Engineer: This site asks a binder to handle two kinds of chemistry at once: a helix rich in acidic side chains, and a loop that mixes nonpolar groups, a histidine and backbone amides. The target is a DUF1488 domain-containing protein from Sodalis, and the binder is a helical minibinder of 87 residues.

Target sequence: MNQAIHFPDLEQWDAERQSVCFPALVGGMRAECQVSAGWLYSRFSSAAAESHPLALFRQHRLDVEDAMESLIAQGMDIDGRYCLS

Starting binder: NRLIREAERGVEGMSLEDYKALVIENILELYEEAVKNYGFSEAQIEIAEYVMEDYIAAVERAKSNEDALRVIKKFYRYLEAAKKRAQ

In silico complex, binder last:
Amino acid sequence: MNQAIHFPDLEQWDAERQSVCFPALVGGMRAECQVSAGWLYSRFSSAAAESHPLALFRQHRLDVEDAMESLIAQGMDIDGRYCLS
Amino acid sequence: NRLIREAERGVEGMSLEDYKALVIENILELYEEAVKNYGFSEAQIEIAEYVMEDYIAAVERAKSNEDALRVIKKFYRYLEAAKKRAQ
Repeated sequence: MNQAIHFPDLEQWDAERQSVCFPALVGGMRAECQVSAGWLYSRFSSAAAESHPLALFRQHRLDVEDAMESLIAQGMDIDGRYCLS
Repeated sequence: NRLIREAERGVEGMSLEDYKALVIENILELYEEAVKNYGFSEAQIEIAEYVMEDYIAAVERAKSNEDALRVIKKFYRYLEAAKKRAQ
């Protein structure tokens, strides 16, 4: 239930998924994470709406990580991939 | 934890530069205490060092004392979760 979760600074933009994709270390095992552009803009869309989703991710990383950590803690993966959308 | 409480006491009163230095020092001390006391294997120590370096970089990038405090709290949470798995 309570696993050690860390998100390495290896985020990349994935144009096909329209998402920022990044790994997590969950109990020492690698998991794949993504957060959609839509999710980022819906949460952080104010004056930064012109920013590329990767820039929004980097600007708001701590908030995105908190949301993703909650998702991981609940075991809410889709085919081994944790998605915020 | 005394290192987290020290960081909490400084969040409102310190310049960003001085606060980052305090938080980084406290991250290093949390790591050292964990390596000494948590029963980590050699492999776990290597992973914890890698994780610590990422959190130090995150403190360096922080734009406010409040964000830096969030970072050291996340590192502490990581270490506490890792402790439970080692024991």

Analyst: Every structure and change in binding discussed here is a computed prediction, not an observation. The binder's third helix faces the target loop around His6 and Asp9. Its fourth helix reaches both that loop and the target helix carrying Leu62, Asp63, Glu65, Asp66 and Glu69.

Engineer: The first round is V51N. Binder Val51, in the third helix, rests against target His6. What happens?

Analyst: The edit is expected to reduce affinity sharply. Asn51 still touches His6, but binder Tyr78 loses its contact with that histidine. A polar amide probably suits this packing position poorly.

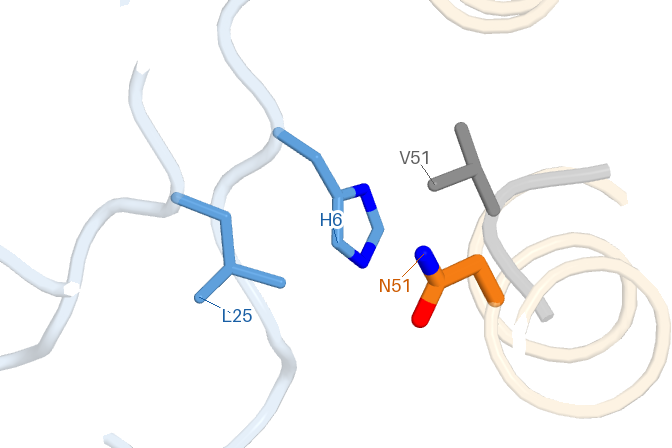
V51N beside target His6 and Leu25, with the old side chain gray, the new one orange and target residues blue. Only one of the repeated predictions is pictured each time, with dashes for its possible hydrogen bonds; the text follows the consensus of the predictions, so the two can differ.

Engineer: Binder Asp54, on the same helix, packs against target His6 and hydrogen-bonds to it, close to the like charge of target Asp9. What about D54N?

Analyst: Reduced affinity is expected. Asn54 keeps both interactions with His6 and removes the charge repulsion, so the contacts don't explain the loss. Perhaps a carboxylate is the stronger partner for the histidine.

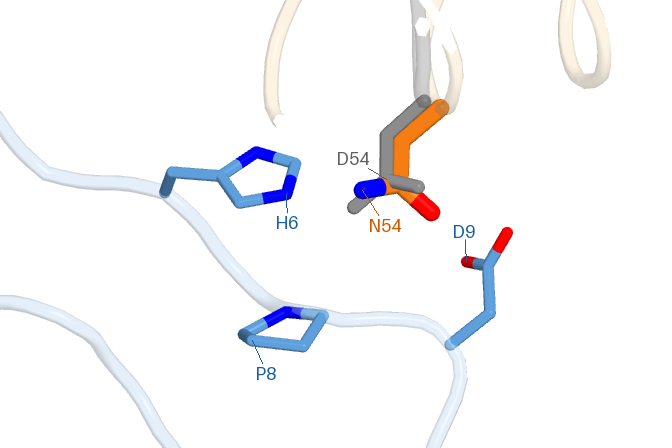
D54N with target His6, Pro8 and Asp9.

Engineer: And V51T, replacing the valine that lies against target His6?

Analyst: That is expected to reduce affinity, though less than asparagine does. Thr51 maintains the contact. It has valine's branched shape, so the likely cost is a hydroxyl where a methyl fits better.

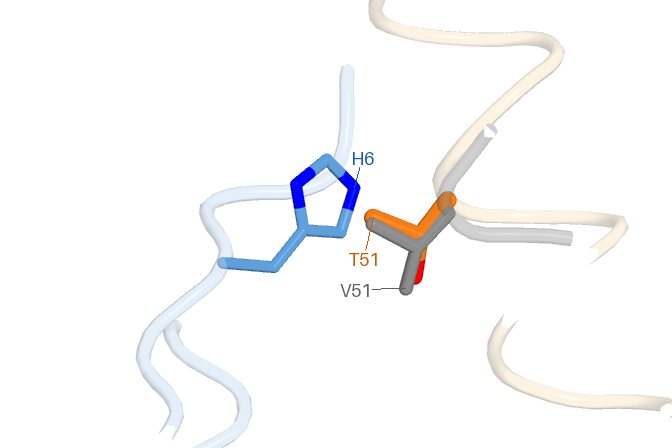
V51T next to target His6.

Engineer: R85E reverses a charge near the end of the fourth helix, where binder Arg85 touches target Gly27.

Analyst: It is expected to enhance affinity, and this variant becomes the current lead. Glu85 hydrogen-bonds to the backbone of target Ala4, and binder Tyr50 gains contact with target Leu25. Glutamate can accept a bond from a backbone NH, which may help secure the loop.

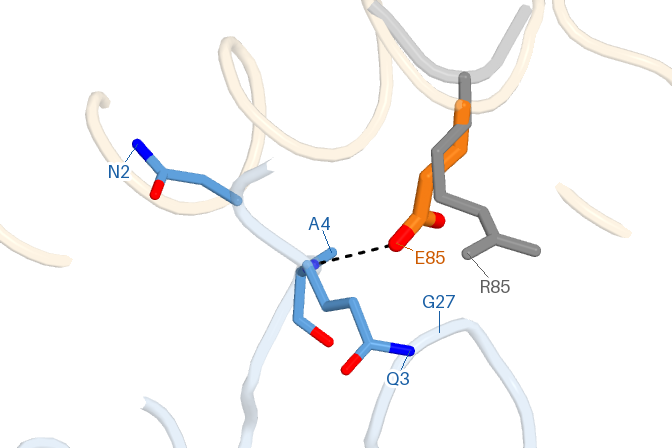
R85E with target Asn2, Gln3, Ala4 and Gly27.

Engineer: With Glu85 carried forward, what does D54H do to the aspartate bonded to target His6?

Analyst: A large reduction in affinity is expected. His54 still touches His6, but its hydrogen bond goes to target Asp9. Binder Tyr55 leaves His6, while binder Tyr50 shifts there from target Leu25. The ring seems to disturb the packing around the target histidine.

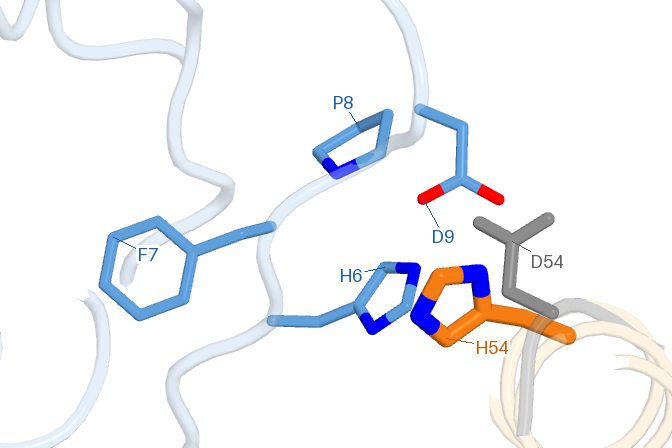
D54H with target His6, Phe7, Pro8 and Asp9.

Engineer: D54L swaps that same partner of target His6 for a nonpolar side chain.

Analyst: Leucine is expected to reduce affinity. It lies against target Pro8 and Asp9 instead of His6. The two binder tyrosines shift as in the previous round, and binder Ala81 reaches target Gln3. The new packing apparently cannot replace the aspartate's bond.

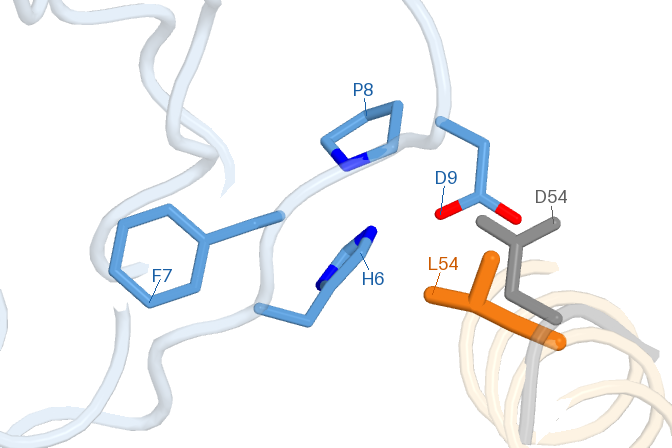
D54L beside the target stretch from His6 to Asp9.

Engineer: How does V51T fare in the current lead, where Val51 still meets target His6?

Analyst: Here too it is expected to reduce affinity. Thr51 stays on His6, but binder Tyr50 loses target Pro8 and Leu25. The result in both backgrounds suggests a preference for nonpolar packing.

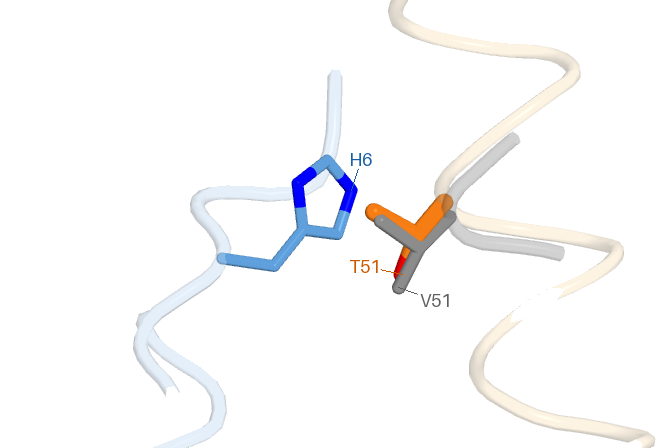
V51T and the neighboring target His6.

Engineer: Binder Tyr78, in the fourth helix, lies across target Ala4, Ile5 and His6. What follows from Y78Q?

Analyst: Affinity is expected to be greatly reduced. Gln78 touches Ala4 and Ile5 and bonds to the Ile5 backbone, but misses His6. Binder Tyr50 also loses target Pro8, and binder Lys74 loses target Leu62. A hydrogen bond is probably poor compensation for a ring's broad surface.

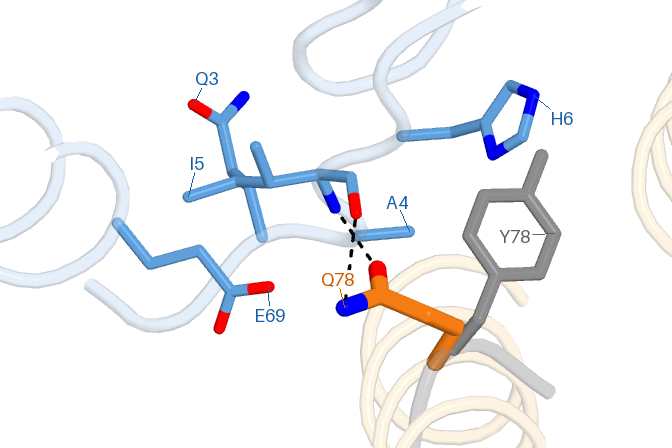
Y78Q with target Gln3, Ala4, Ile5, His6 and Glu69.

Engineer: What if D54P replaces the aspartate that bonds to target His6?

Analyst: That is expected to reduce affinity steeply. Pro54 touches His6 without a hydrogen bond, and binder Tyr50 comes away from target Pro8. Proline also lacks a backbone NH, so it may distort the third helix.

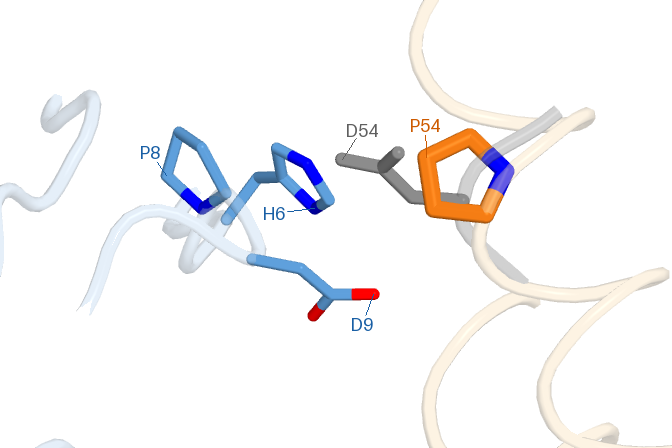
D54P near target His6, Pro8 and Asp9.

Engineer: Y78A puts a methyl where the tyrosine covers target Ala4 through His6.

Analyst: It is expected to reduce affinity by a wide margin. No reliable bound arrangement emerges, so the new contacts are unknown. Losing the ring's packing is a plausible cause.

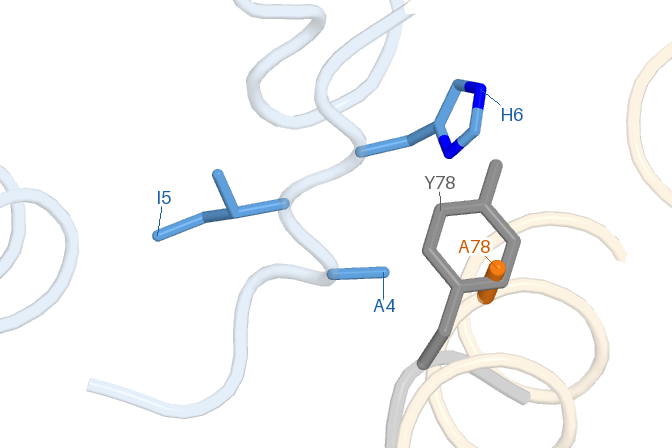
Y78A with target Ala4, Ile5 and His6.

Engineer: Binder Tyr55, in the third helix, also leans on target His6. What about Y55K?

Analyst: Enhanced affinity is expected, so the current lead is now Y55K/R85E. Lys55 packs against His6 and adds a hydrogen bond to it. Binder Arg70 gains a bond to the backbone of target Leu62, and binder Ala81 meets target Gln3. Lysine's flexible chain probably preserves packing while placing a donor, and its charge may suit this acidic site.

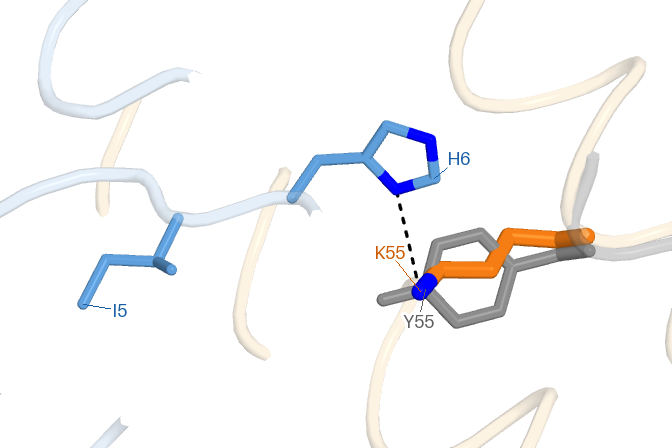
Y55K beside target Ile5 and His6.

Engineer: On that background, Y78W enlarges the ring lying over target Ala4, Ile5 and His6.

Analyst: Affinity is expected to stay about the same, and tyrosine remains. Trp78 covers the same residues, although binder Arg70 loses its backbone bond and binder Arg77 its salt bridge to target Glu69. A larger aromatic ring appears to fit without adding anything.

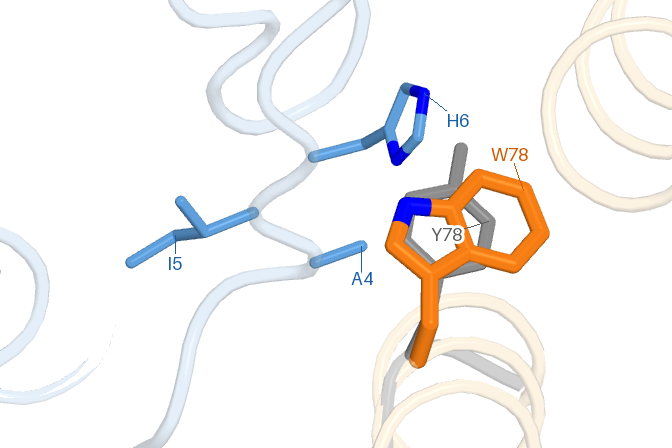
Y78W against target Ala4, Ile5 and His6.

Engineer: And Y78V, at the tyrosine spanning that same target stretch?

Analyst: Valine is expected to reduce affinity. It only grazes target Ala4 and Ile5 and no longer reaches His6. Though nonpolar, it is probably too short to cover the loop.

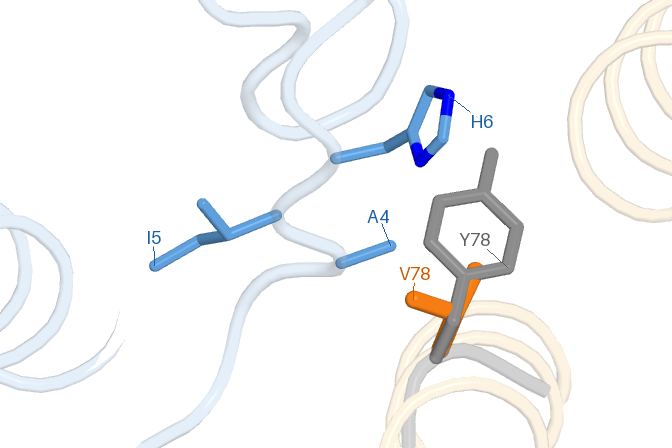
Y78V alongside target Ala4, Ile5 and His6.

Engineer: V11P falls in the first helix, where binder Val11 makes no lasting contact with the target.

Analyst: Essentially no change in affinity is expected, and the edit is not kept. Pro11 is likewise away from the interface, which probably explains the result. That does not establish that proline is harmless to folding.

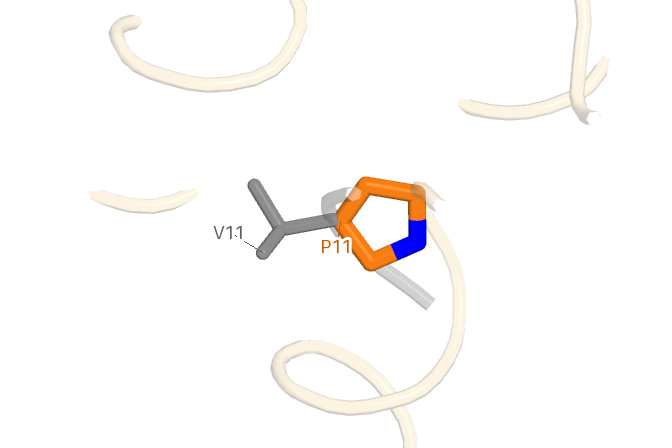
V11P, with no target residue close enough to draw.

Engineer: Y78F removes the hydroxyl from the ring on target Ala4, Ile5 and His6. Does that matter?

Analyst: Expected affinity is about level, so the current lead stands. Phe78 packs against the same residues, suggesting that the ring does the work and the hydroxyl is dispensable.

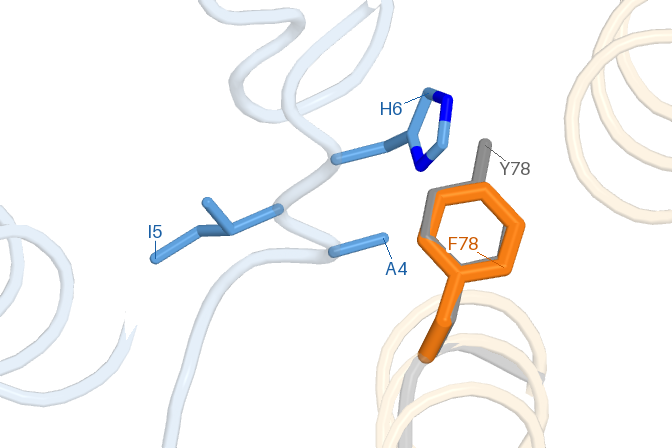
Y78F with target Ala4, Ile5 and His6.

Engineer: Binder Arg70, in the fourth helix, forms salt bridges with target Asp63 and Asp66, touches target Leu62 and bonds to its backbone. What does R70Y do?

Analyst: It is expected to reduce affinity severely. Tyr70 packs against Leu62 and Asp66 and hydrogen-bonds to Asp66, but the salt bridges and backbone bond are gone. A neutral ring probably cannot stand in for a positive charge beside these carboxylates.

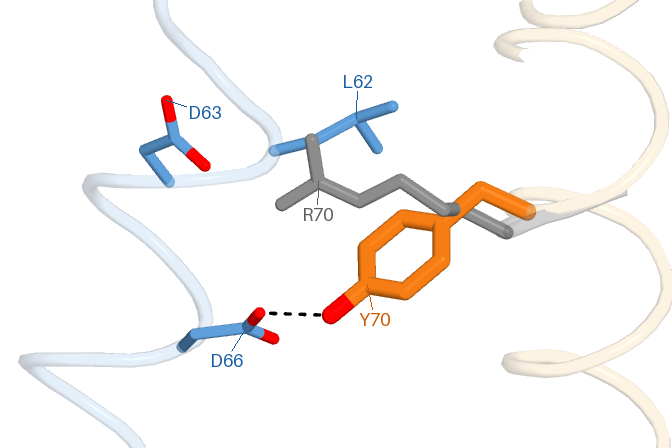
R70Y with target Leu62, Asp63 and Asp66.

Engineer: What about V11A, at the binder valine with no steady target partner?

Analyst: Affinity is expected to be roughly unchanged, and valine stays. Ala11 has no steady partner either, consistent with a position that contributes little to the interface.

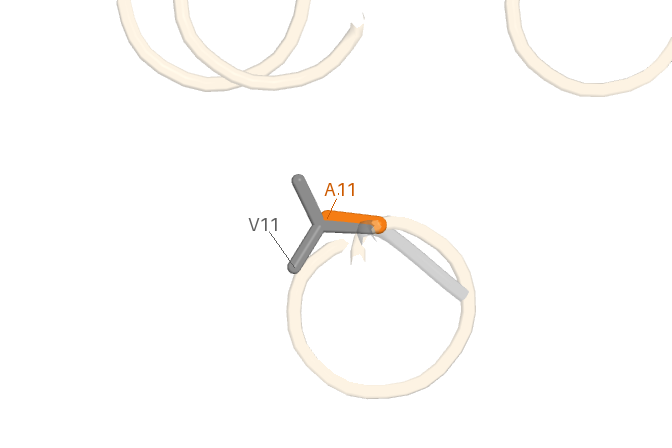
V11A, with no target residue near enough to appear.

Engineer: Y78M puts a flexible chain in place of the ring over target Ala4, Ile5 and His6.

Analyst: A reduction in affinity is expected. Of those residues, Met78 retains only Ala4, while binder Ala81 picks up target Asn2. Nonpolar length alone seems unable to reproduce a flat aromatic face.

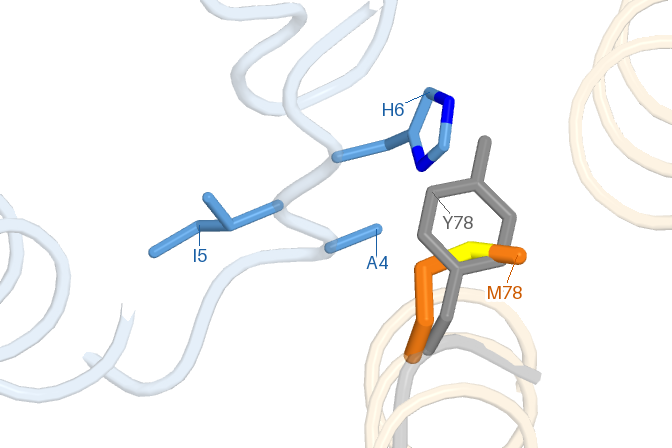
Y78M near target Ala4, Ile5 and His6.

Engineer: Binder Tyr50, in the third helix, rests on target Pro8 and Leu25. How does Y50V fare?

Analyst: It is expected to leave affinity much as it is, and is not carried forward. Val50 makes no steady target contact, and binder Ala81 loses target Gln3. The tyrosine's contacts therefore appear to contribute little.

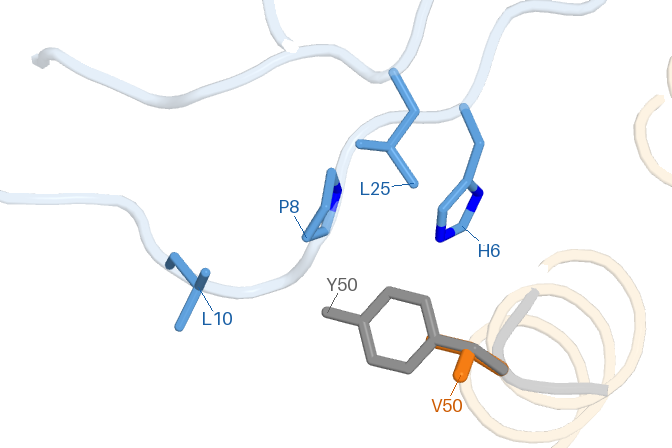
Y50V with target His6, Pro8, Leu10 and Leu25.

Engineer: Which design comes out best overall?

Analyst: Y55K/R85E. Together, these edits are expected to enhance affinity greatly over the start, and the interface is predicted with confidence.

Final binder: NRLIREAERGVEGMSLEDYKALVIENILELYEEAVKNYGFSEAQIEIAEYVMEDKIAAVERAKSNEDALRVIKKFYRYLEAAKKEAQ

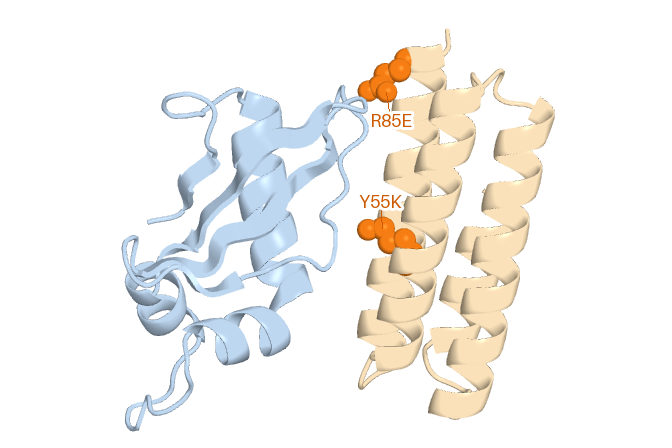
The whole final complex, with the target pale blue, the binder pale orange and the side chains changed by Y55K/R85E as orange spheres.

Engineer: So what does this target want from a binder?

Analyst: The predictions favor surrounding target His6 with a nonpolar valine at binder position 51, a hydrogen-bonding aspartate at 54 and a lysine at 55. They favor an aromatic ring at binder position 78, whether tyrosine, phenylalanine or tryptophan, spanning target Ala4 through His6, and glutamate at 85 to bond with that loop's backbone.

Against the acidic helix, they favor the positive charge of binder Arg70. Binder Lys74 and Arg77 also form modelled salt bridges there, though no edit tests them. Binder positions 11 and 50 tolerate the substitutions tried. The changes to avoid, by these predictions, are a polar side chain at 51, replacing Asp54 even though target Asp9 is close, a nonaromatic residue at 78, and trading the charge at 70 for a neutral ring.